# Designing a minibinder for a bacterial DUF1697 protein

This site on a bacterial DUF1697 domain-containing protein posed a mixed chemical problem. Nonpolar helical side chains, which favor burial, lay beside polar and charged strands and loops, which need new partners when water is displaced.

Target sequence: MVYVALLRGINVGGNSKVEMSRLKTMFETLGCAQVLTYINSGNVIFSDPRPASKLVPLIEAEIEKEFSLPVRVVLRDFANISLLNKEIPADWVNDTTQKTDVMFLWEELDNEDVMQKLQIKPDLDRVRYLPGAVVWNVDRDKVTRSGMLRLVGTPVYKLMTIRNVNTLRKLFALMSNIKEA

Starting binder: DEEEKKELMFGYFFHYFLDIDDDEQEEYYDIDGDDDKIEFFKKVAEKYGYEELFEEFIEILNQ

Predicted complex (target, then binder):
Amino acid sequence: MVYVALLRGINVGGNSKVEMSRLKTMFETLGCAQVLTYINSGNVIFSDPRPASKLVPLIEAEIEKEFSLPVRVVLRDFANISLLNKEIPADWVNDTTQKTDVMFLWEELDNEDVMQKLQIKPDLDRVRYLPGAVVWNVDRDKVTRSGMLRLVGTPVYKLMTIRNVNTLRKLFALMSNIKEA
Amino acid sequence: DEEEKKELMFGYFFHYFLDIDDDEQEEYYDIDGDDDKIEFFKKVAEKYGYEELFEEFIEILNQ
Repeated sequence: MVYVALLRGINVGGNSKVEMSRLKTMFETLGCAQVLTYINSGNVIFSDPRPASKLVPLIEAEIEKEFSLPVRVVLRDFANISLLNKEIPADWVNDTTQKTDVMFLWEELDNEDVMQKLQIKPDLDRVRYLPGAVVWNVDRDKVTRSGMLRLVGTPVYKLMTIRNVNTLRKLFALMSNIKEA
Repeated sequence: DEEEKKELMFGYFFHYFLDIDDDEQEEYYDIDGDDDKIEFFKKVAEKYGYEELFEEFIEILNQ
């Protein structure tokens, strides 16, 4: 199965450094094949026959062992990434005019009821639940008034890891080139 | 506290100002000093015309 591992909260400040080359080697040592890292937000593409329920605890434990950081990880297979790539509106872009985020959800939040936990501003925010994620679109010049800014510090925020839609689209393209193990 | 506020500030700036061009994100990771990181955020904000938005974030984070 082809996966992407999405690390939460690394390499933002000075206290959470995770080098991508060391991260790649770590996944290879765990027995993952065709390991490819993409940018310092911590996106690791690989193939492995093990189910996500076995892989996530192994990856999280090894990250803590290697980097001394309690990093949580969301794991997504290619089928889920392909669905997100298809179902996100093509005109929801991430550029100087729009901000579009994909908020990958931990299992506890991964259902339509997550929408009731968000402080959506209907006149500013365009928000969809899709399997595995909330997708949030807002005009870039309105982002400080958006409900998106209100997420930080909430319990919901701790159960998501966020990438912009450009990253999602790039991960889809990269994963489509990986052979299943 | 002051360390937590700084980490939050860098997270917001990274998320809202360095999310368009991957090359700028990679350049950011090569910057070692906090003051140099802040100057880089300002430079990118000026590049995209986000100066008012940048100042709004500073005011929000200083509350």

All structures and binding outcomes here were computed, and none was measured in an assay. Each variant was made from and compared with the template, the best design up to that point. Replacements always refer to the binder.

## 1. Y48L+E56Y

Y48L+E56Y was predicted to diminish binding sharply. Binder Y48 had rested against target T96, and binder E56 had hydrogen-bonded to target T144. No reliable pose emerged, so the lost ring and the added bulk remained equally possible causes.

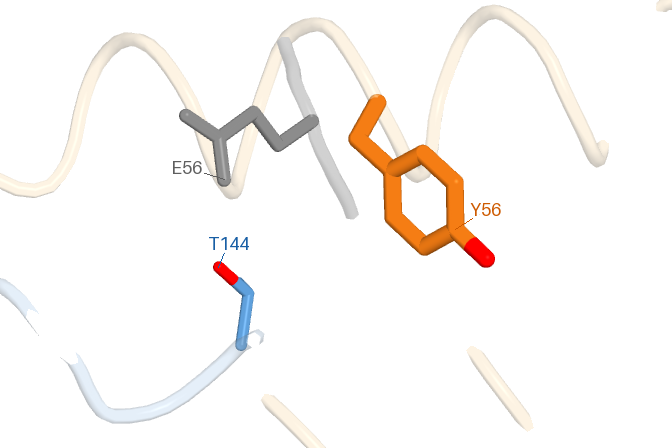
E56Y overlaid on the template pose near target T144, with the old side chain gray, the new one orange and target residues blue. Each close-up shows one of several predicted models, with close polar atoms joined by dashes; the discussion ignores those that don't recur across predictions.

## 2. E26D+Y50A

Predicted binding also diminished greatly with E26D+Y50A. Binder E26 had hydrogen-bonded to target N40, while binder Y50 lay against target R140. The shorter replacements may have fallen out of reach, although the variant could not be placed with confidence.

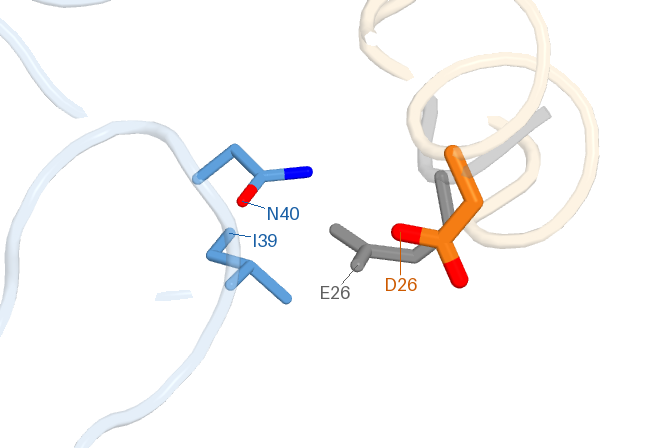
E26D beside target I39 and N40.

## 3. L8M+E56D

L8M+E56D was predicted to diminish binding. Methionine packed against target V152, which leucine had only grazed, but aspartate lost glutamate's hydrogen bond to target T144. Binder L53 and F57 also left target V143, suggesting that a looser helix 4 outweighed the new packing.

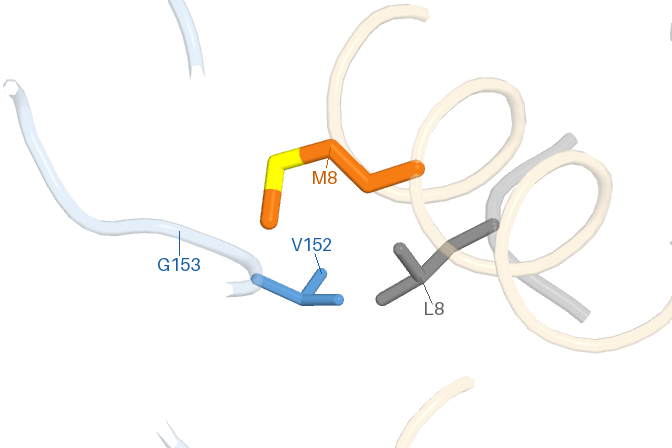
L8M beside target V152 and G153.

## 4. E3D+Y28R

With E3D+Y28R, modelled binding diminished steeply. Binder E3 had hydrogen-bonded to target N15, and binder Y28 to the backbone of target V12. Arginine may have been unwelcome near the positive target K17, but no dependable pose supported that inference.

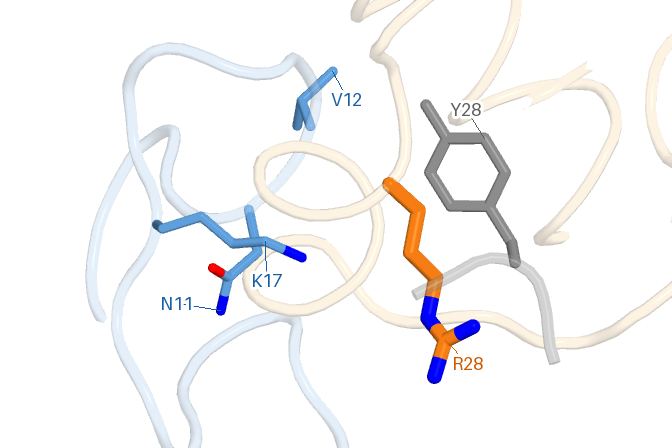
Y28R overlaid on the template pose near target N11, V12 and K17.

## 5. E3Q+Y29S

E3Q+Y29S was expected to diminish binding. Glutamine lost the hydrogen bond to target N15. Serine kept a backbone bond to target K17 and gained a hydrogen bond to target N40, but gave up tyrosine's packing against target N11. The new bond apparently did not repay these losses.

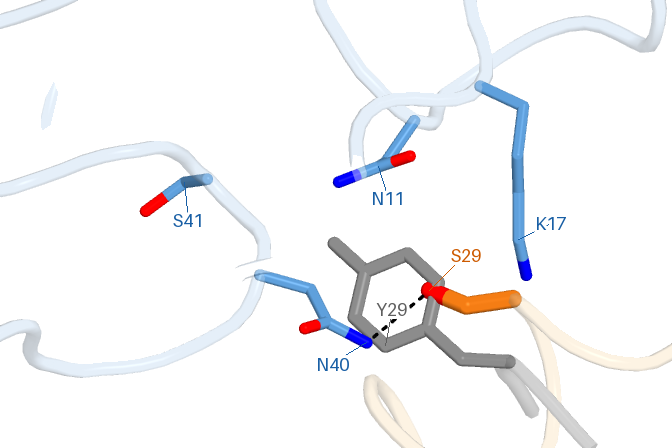
Y29S among target N11, K17, N40 and S41.

## 6. H15E+D19H

H15E+D19H greatly diminished predicted binding and left the pose uncertain. Binder H15 had hydrogen-bonded to target D101, and binder D19 had formed salt bridges with target K99 and R140. The replacements plausibly set one acid against another while removing the partner of those positive charges.

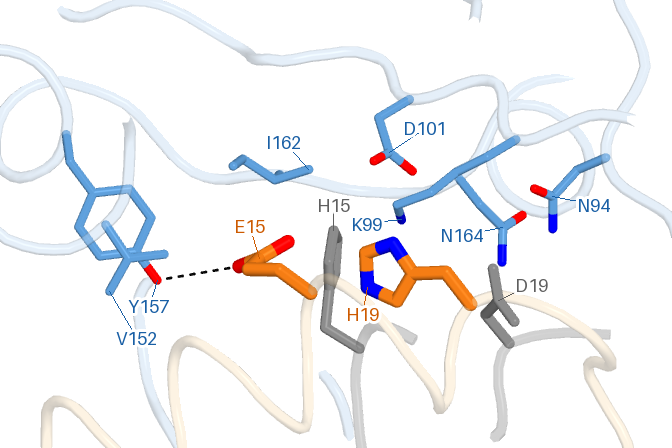
H15E and D19H near target N94, K99, D101 and N164.

## 7. D22Y+E26H

Binding was predicted to diminish substantially with D22Y+E26H. The original helix 2 acids had hydrogen-bonded to target Y38 and N40, respectively. Rings would change both shape and charge there, but without a trustworthy pose the cause stayed open.

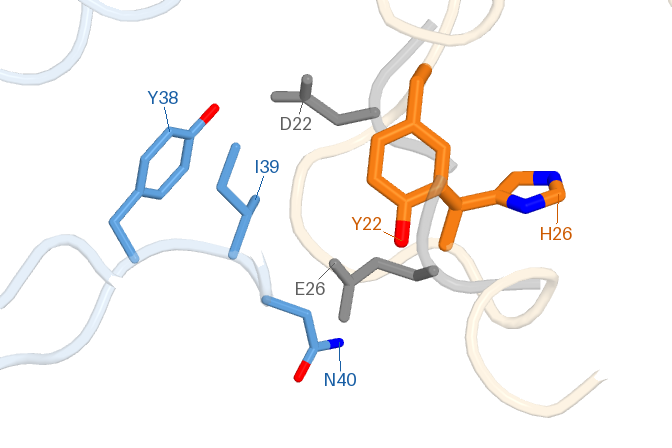
D22Y and E26H overlaid on the template pose near target Y38, I39 and N40.

## 8. L8R+Y29P

L8R+Y29P diminished computed binding severely, yielding no reliable pose. Binder L8 had brushed target V152, and the backbone of binder Y29 had hydrogen-bonded to target K17. Charge beside valine could have hurt, as could proline, which constrains the backbone and lacks an amide hydrogen.

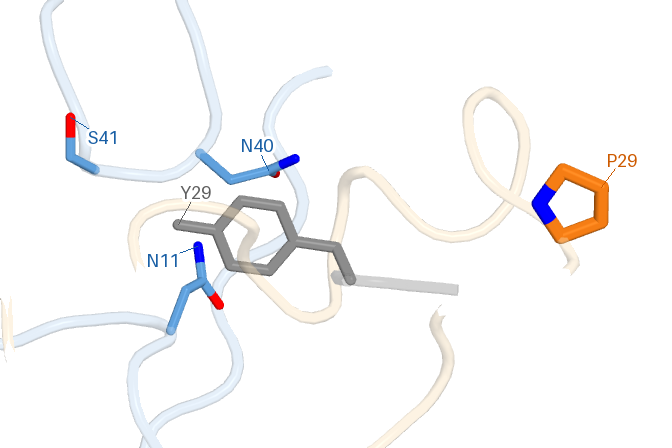
Y29P overlaid on the template pose near target N11, N40 and S41.

## 9. I20E+Y29S

I20E+Y29S was predicted to diminish binding, and its pose was uncertain. Binder I20 had nestled against target D95, T96 and R140. Glutamate may have repelled target D95, while serine again removed the ring that had met target N11.

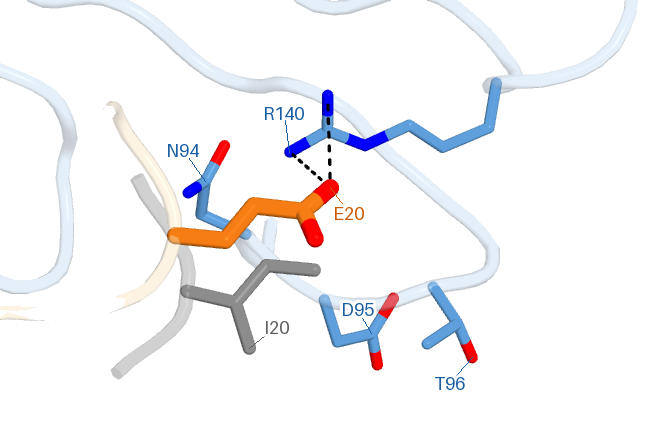
I20E near target N94, D95, T96 and R140.

## 10. F14M+H15N

F14M+H15N was predicted to boost binding and became the template. Methionine kept phenylalanine's contact with target V12 and also reached target N11. Asparagine gave up histidine's packing against target K99 and I162, but kept its hydrogen bonds and added a side-chain bond to K99. An amide both donates and accepts, which may suit the target's D101 and K99, though neither replacement was tested alone.

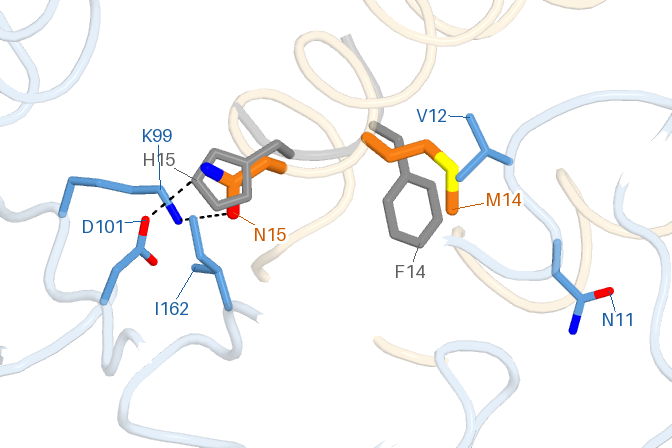
F14M and H15N with target N11, V12, K99, D101 and I162.

## 11. M14I+Y29W

Modelled binding diminished sharply with M14I+Y29W. Binder M14 had touched target N11 and V12, and binder Y29 had lain against target N11, K17 and N40. Branching or a larger ring might have crowded these loops, but no credible pose was available to show it.

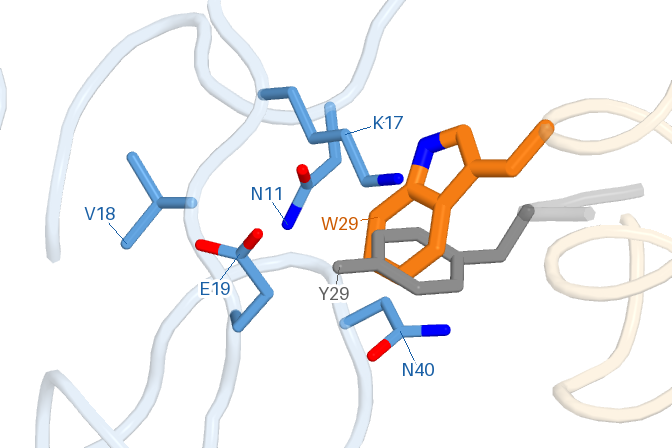
Y29W near target N11, K17 and N40.

## 12. G11E+F57I

G11E+F57I was predicted to boost binding greatly and was carried forward as the template. Glycine had scarcely met target V12, whereas glutamate hydrogen-bonded to target Y157. Isoleucine kept phenylalanine's contact with target L149 but not with V143 or T144.

Binder Y12 and Y16 gained hydrogen bonds to the target backbone at V152 and M148, respectively, while binder D22 released target Y38 and I39. Better seating of helix 1 may explain the gain, which could not be assigned to either replacement alone.

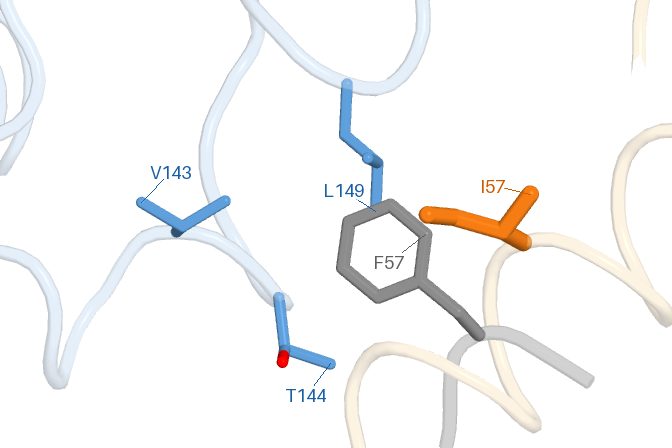
F57I beside target V143, T144 and L149.

## 13. D19E+Y29D

D19E+Y29D strongly diminished predicted binding, and the pose shifted. Binder residue 19 exchanged its bonds to target N94, K99 and R140 for a hydrogen bond to target N166, suggesting that charge alone was insufficient. Binder residue 29 retained only its contact with target K17.

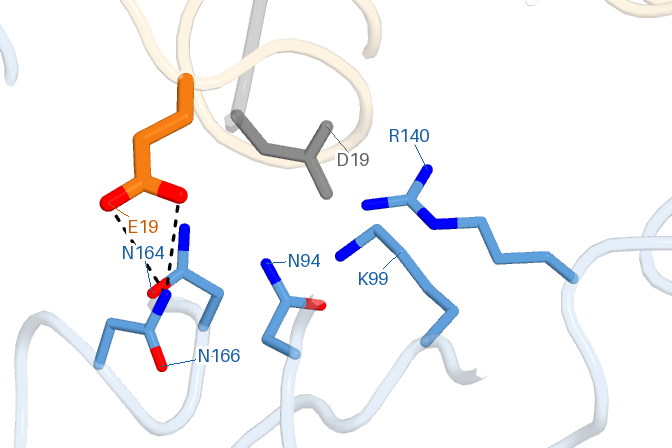
D19E among target N94, K99, R140, N164 and N166.

## 14. Y16E+D19E

Y16E+D19E was expected to diminish binding drastically and gave no dependable pose. Binder Y16 had packed against target K99, V143, M148 and L149. A carboxylate probably suited that largely nonpolar patch poorly, and lengthening binder D19 may again have broken its salt bridges.

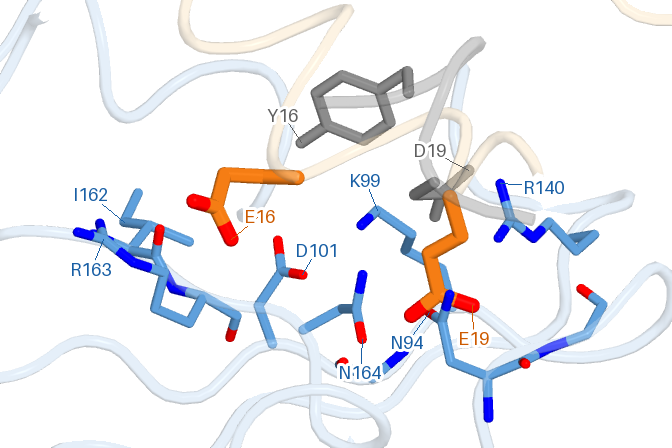
Y16E and D19E overlaid on the template pose near target N94, K99, D101 and R140.

## 15. F10I+I20D

Computed binding diminished greatly with F10I+I20D. Binder residue 10 made firmer contact with target V12, but residue 20 left target D95, T96 and R140 for I39 and T167. Neighboring binder D19 lost its salt bridges, pointing to a disturbed loop as the likely cost.

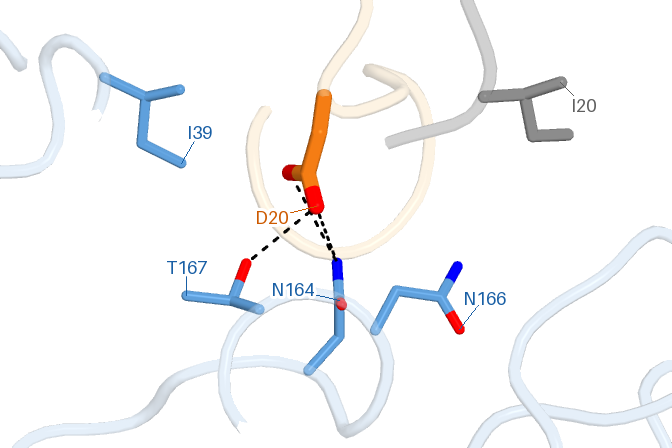
I20D near target I39, N164, N166 and T167, with the template overlaid on the new pose.

## 16. Y12F+D19E

Y12F+D19E was predicted to diminish binding. Lacking a hydroxyl, phenylalanine still packed against target L149 and V152 but no longer bonded to their backbone. Glutamate turned to target N164 and lost the salt bridges with target K99 and R140. Either loss could have mattered.

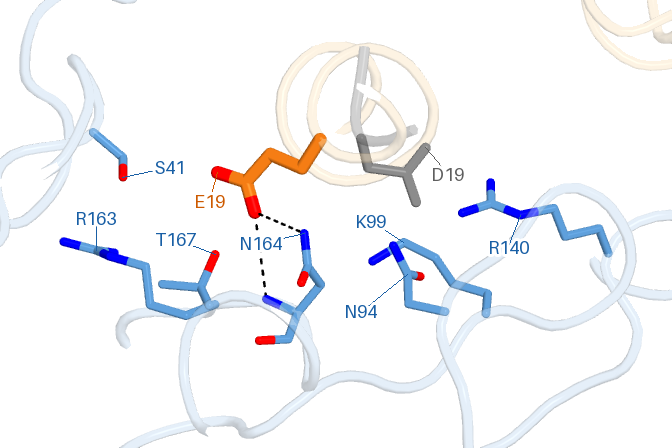
D19E near target N94, K99, R140 and N164.

## 17. F10W+E56F

F10W+E56F diminished modelled binding steeply. Tryptophan settled against target V12 and G13, previously only grazed. Binder residue 56 still touched target L149 but lost the template's salt bridge to target R150, and binder N15 lost hydrogen bonds to target K99 and D101. Extra packing apparently could not replace these polar links.

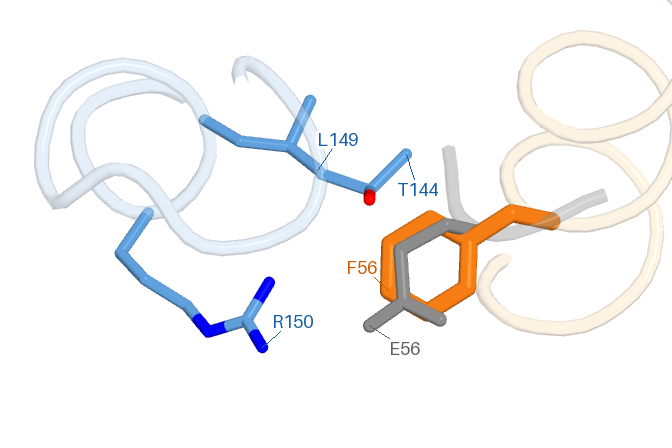
E56F beside target T144, L149 and R150.

## 18. M14D+E56D

With M14D+E56D, binding was predicted to diminish greatly. Binder residue 14 still met target V12, now placing charge against a nonpolar side chain. The shorter acid at binder position 56 lost target L149 and R150, and binder I57 also left L149. Both charge burial and reduced reach may have contributed.

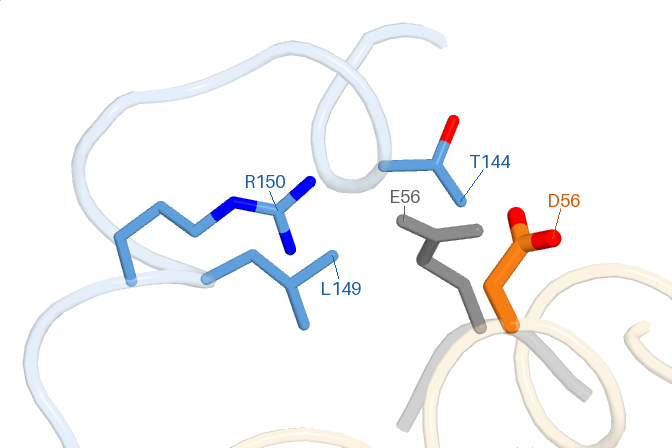
E56D beside target T144, L149 and R150.

## What this target wanted

The best design was variant 12, which carried G11E+F14M+H15N+F57I relative to the start. It had a confidently modelled interface and was predicted to bind far better than the starting binder.

Final sequence: DEEEKKELMFEYFMNYFLDIDDDEQEEYYDIDGDDDKIEFFKKVAEKYGYEELFEEIIEILNQ

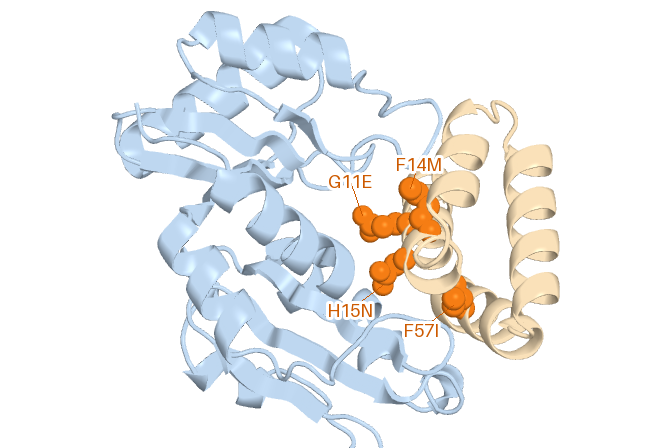
The final complex, with the target pale blue, the binder pale orange and side chains that differ from the start as orange spheres.

The predictions favored an interface centered on binder helix 1: glutamate at 11 for target Y157, methionine at 14 for target V12, and a small amide at 15 for target K99 and D101. Binder Y12 and Y16 combined ring packing with hydrogen bonds to the target backbone. In the following loop, the favored pairing was a short acid at 19, bridging target K99 and R140, and a nonpolar side chain at 20.

Farther out, the models favored tyrosine at binder position 29, an acid at 56 long enough to reach target R150, and aliphatic residues at 53, 57 and 60 around target L149. They disfavored variants that lengthened binder D19, put acids at 14, 15, 16 or 20, removed the Y12 hydroxyl, or replaced Y29 or E56. Because replacements always came in pairs, each single-position preference remained an inference.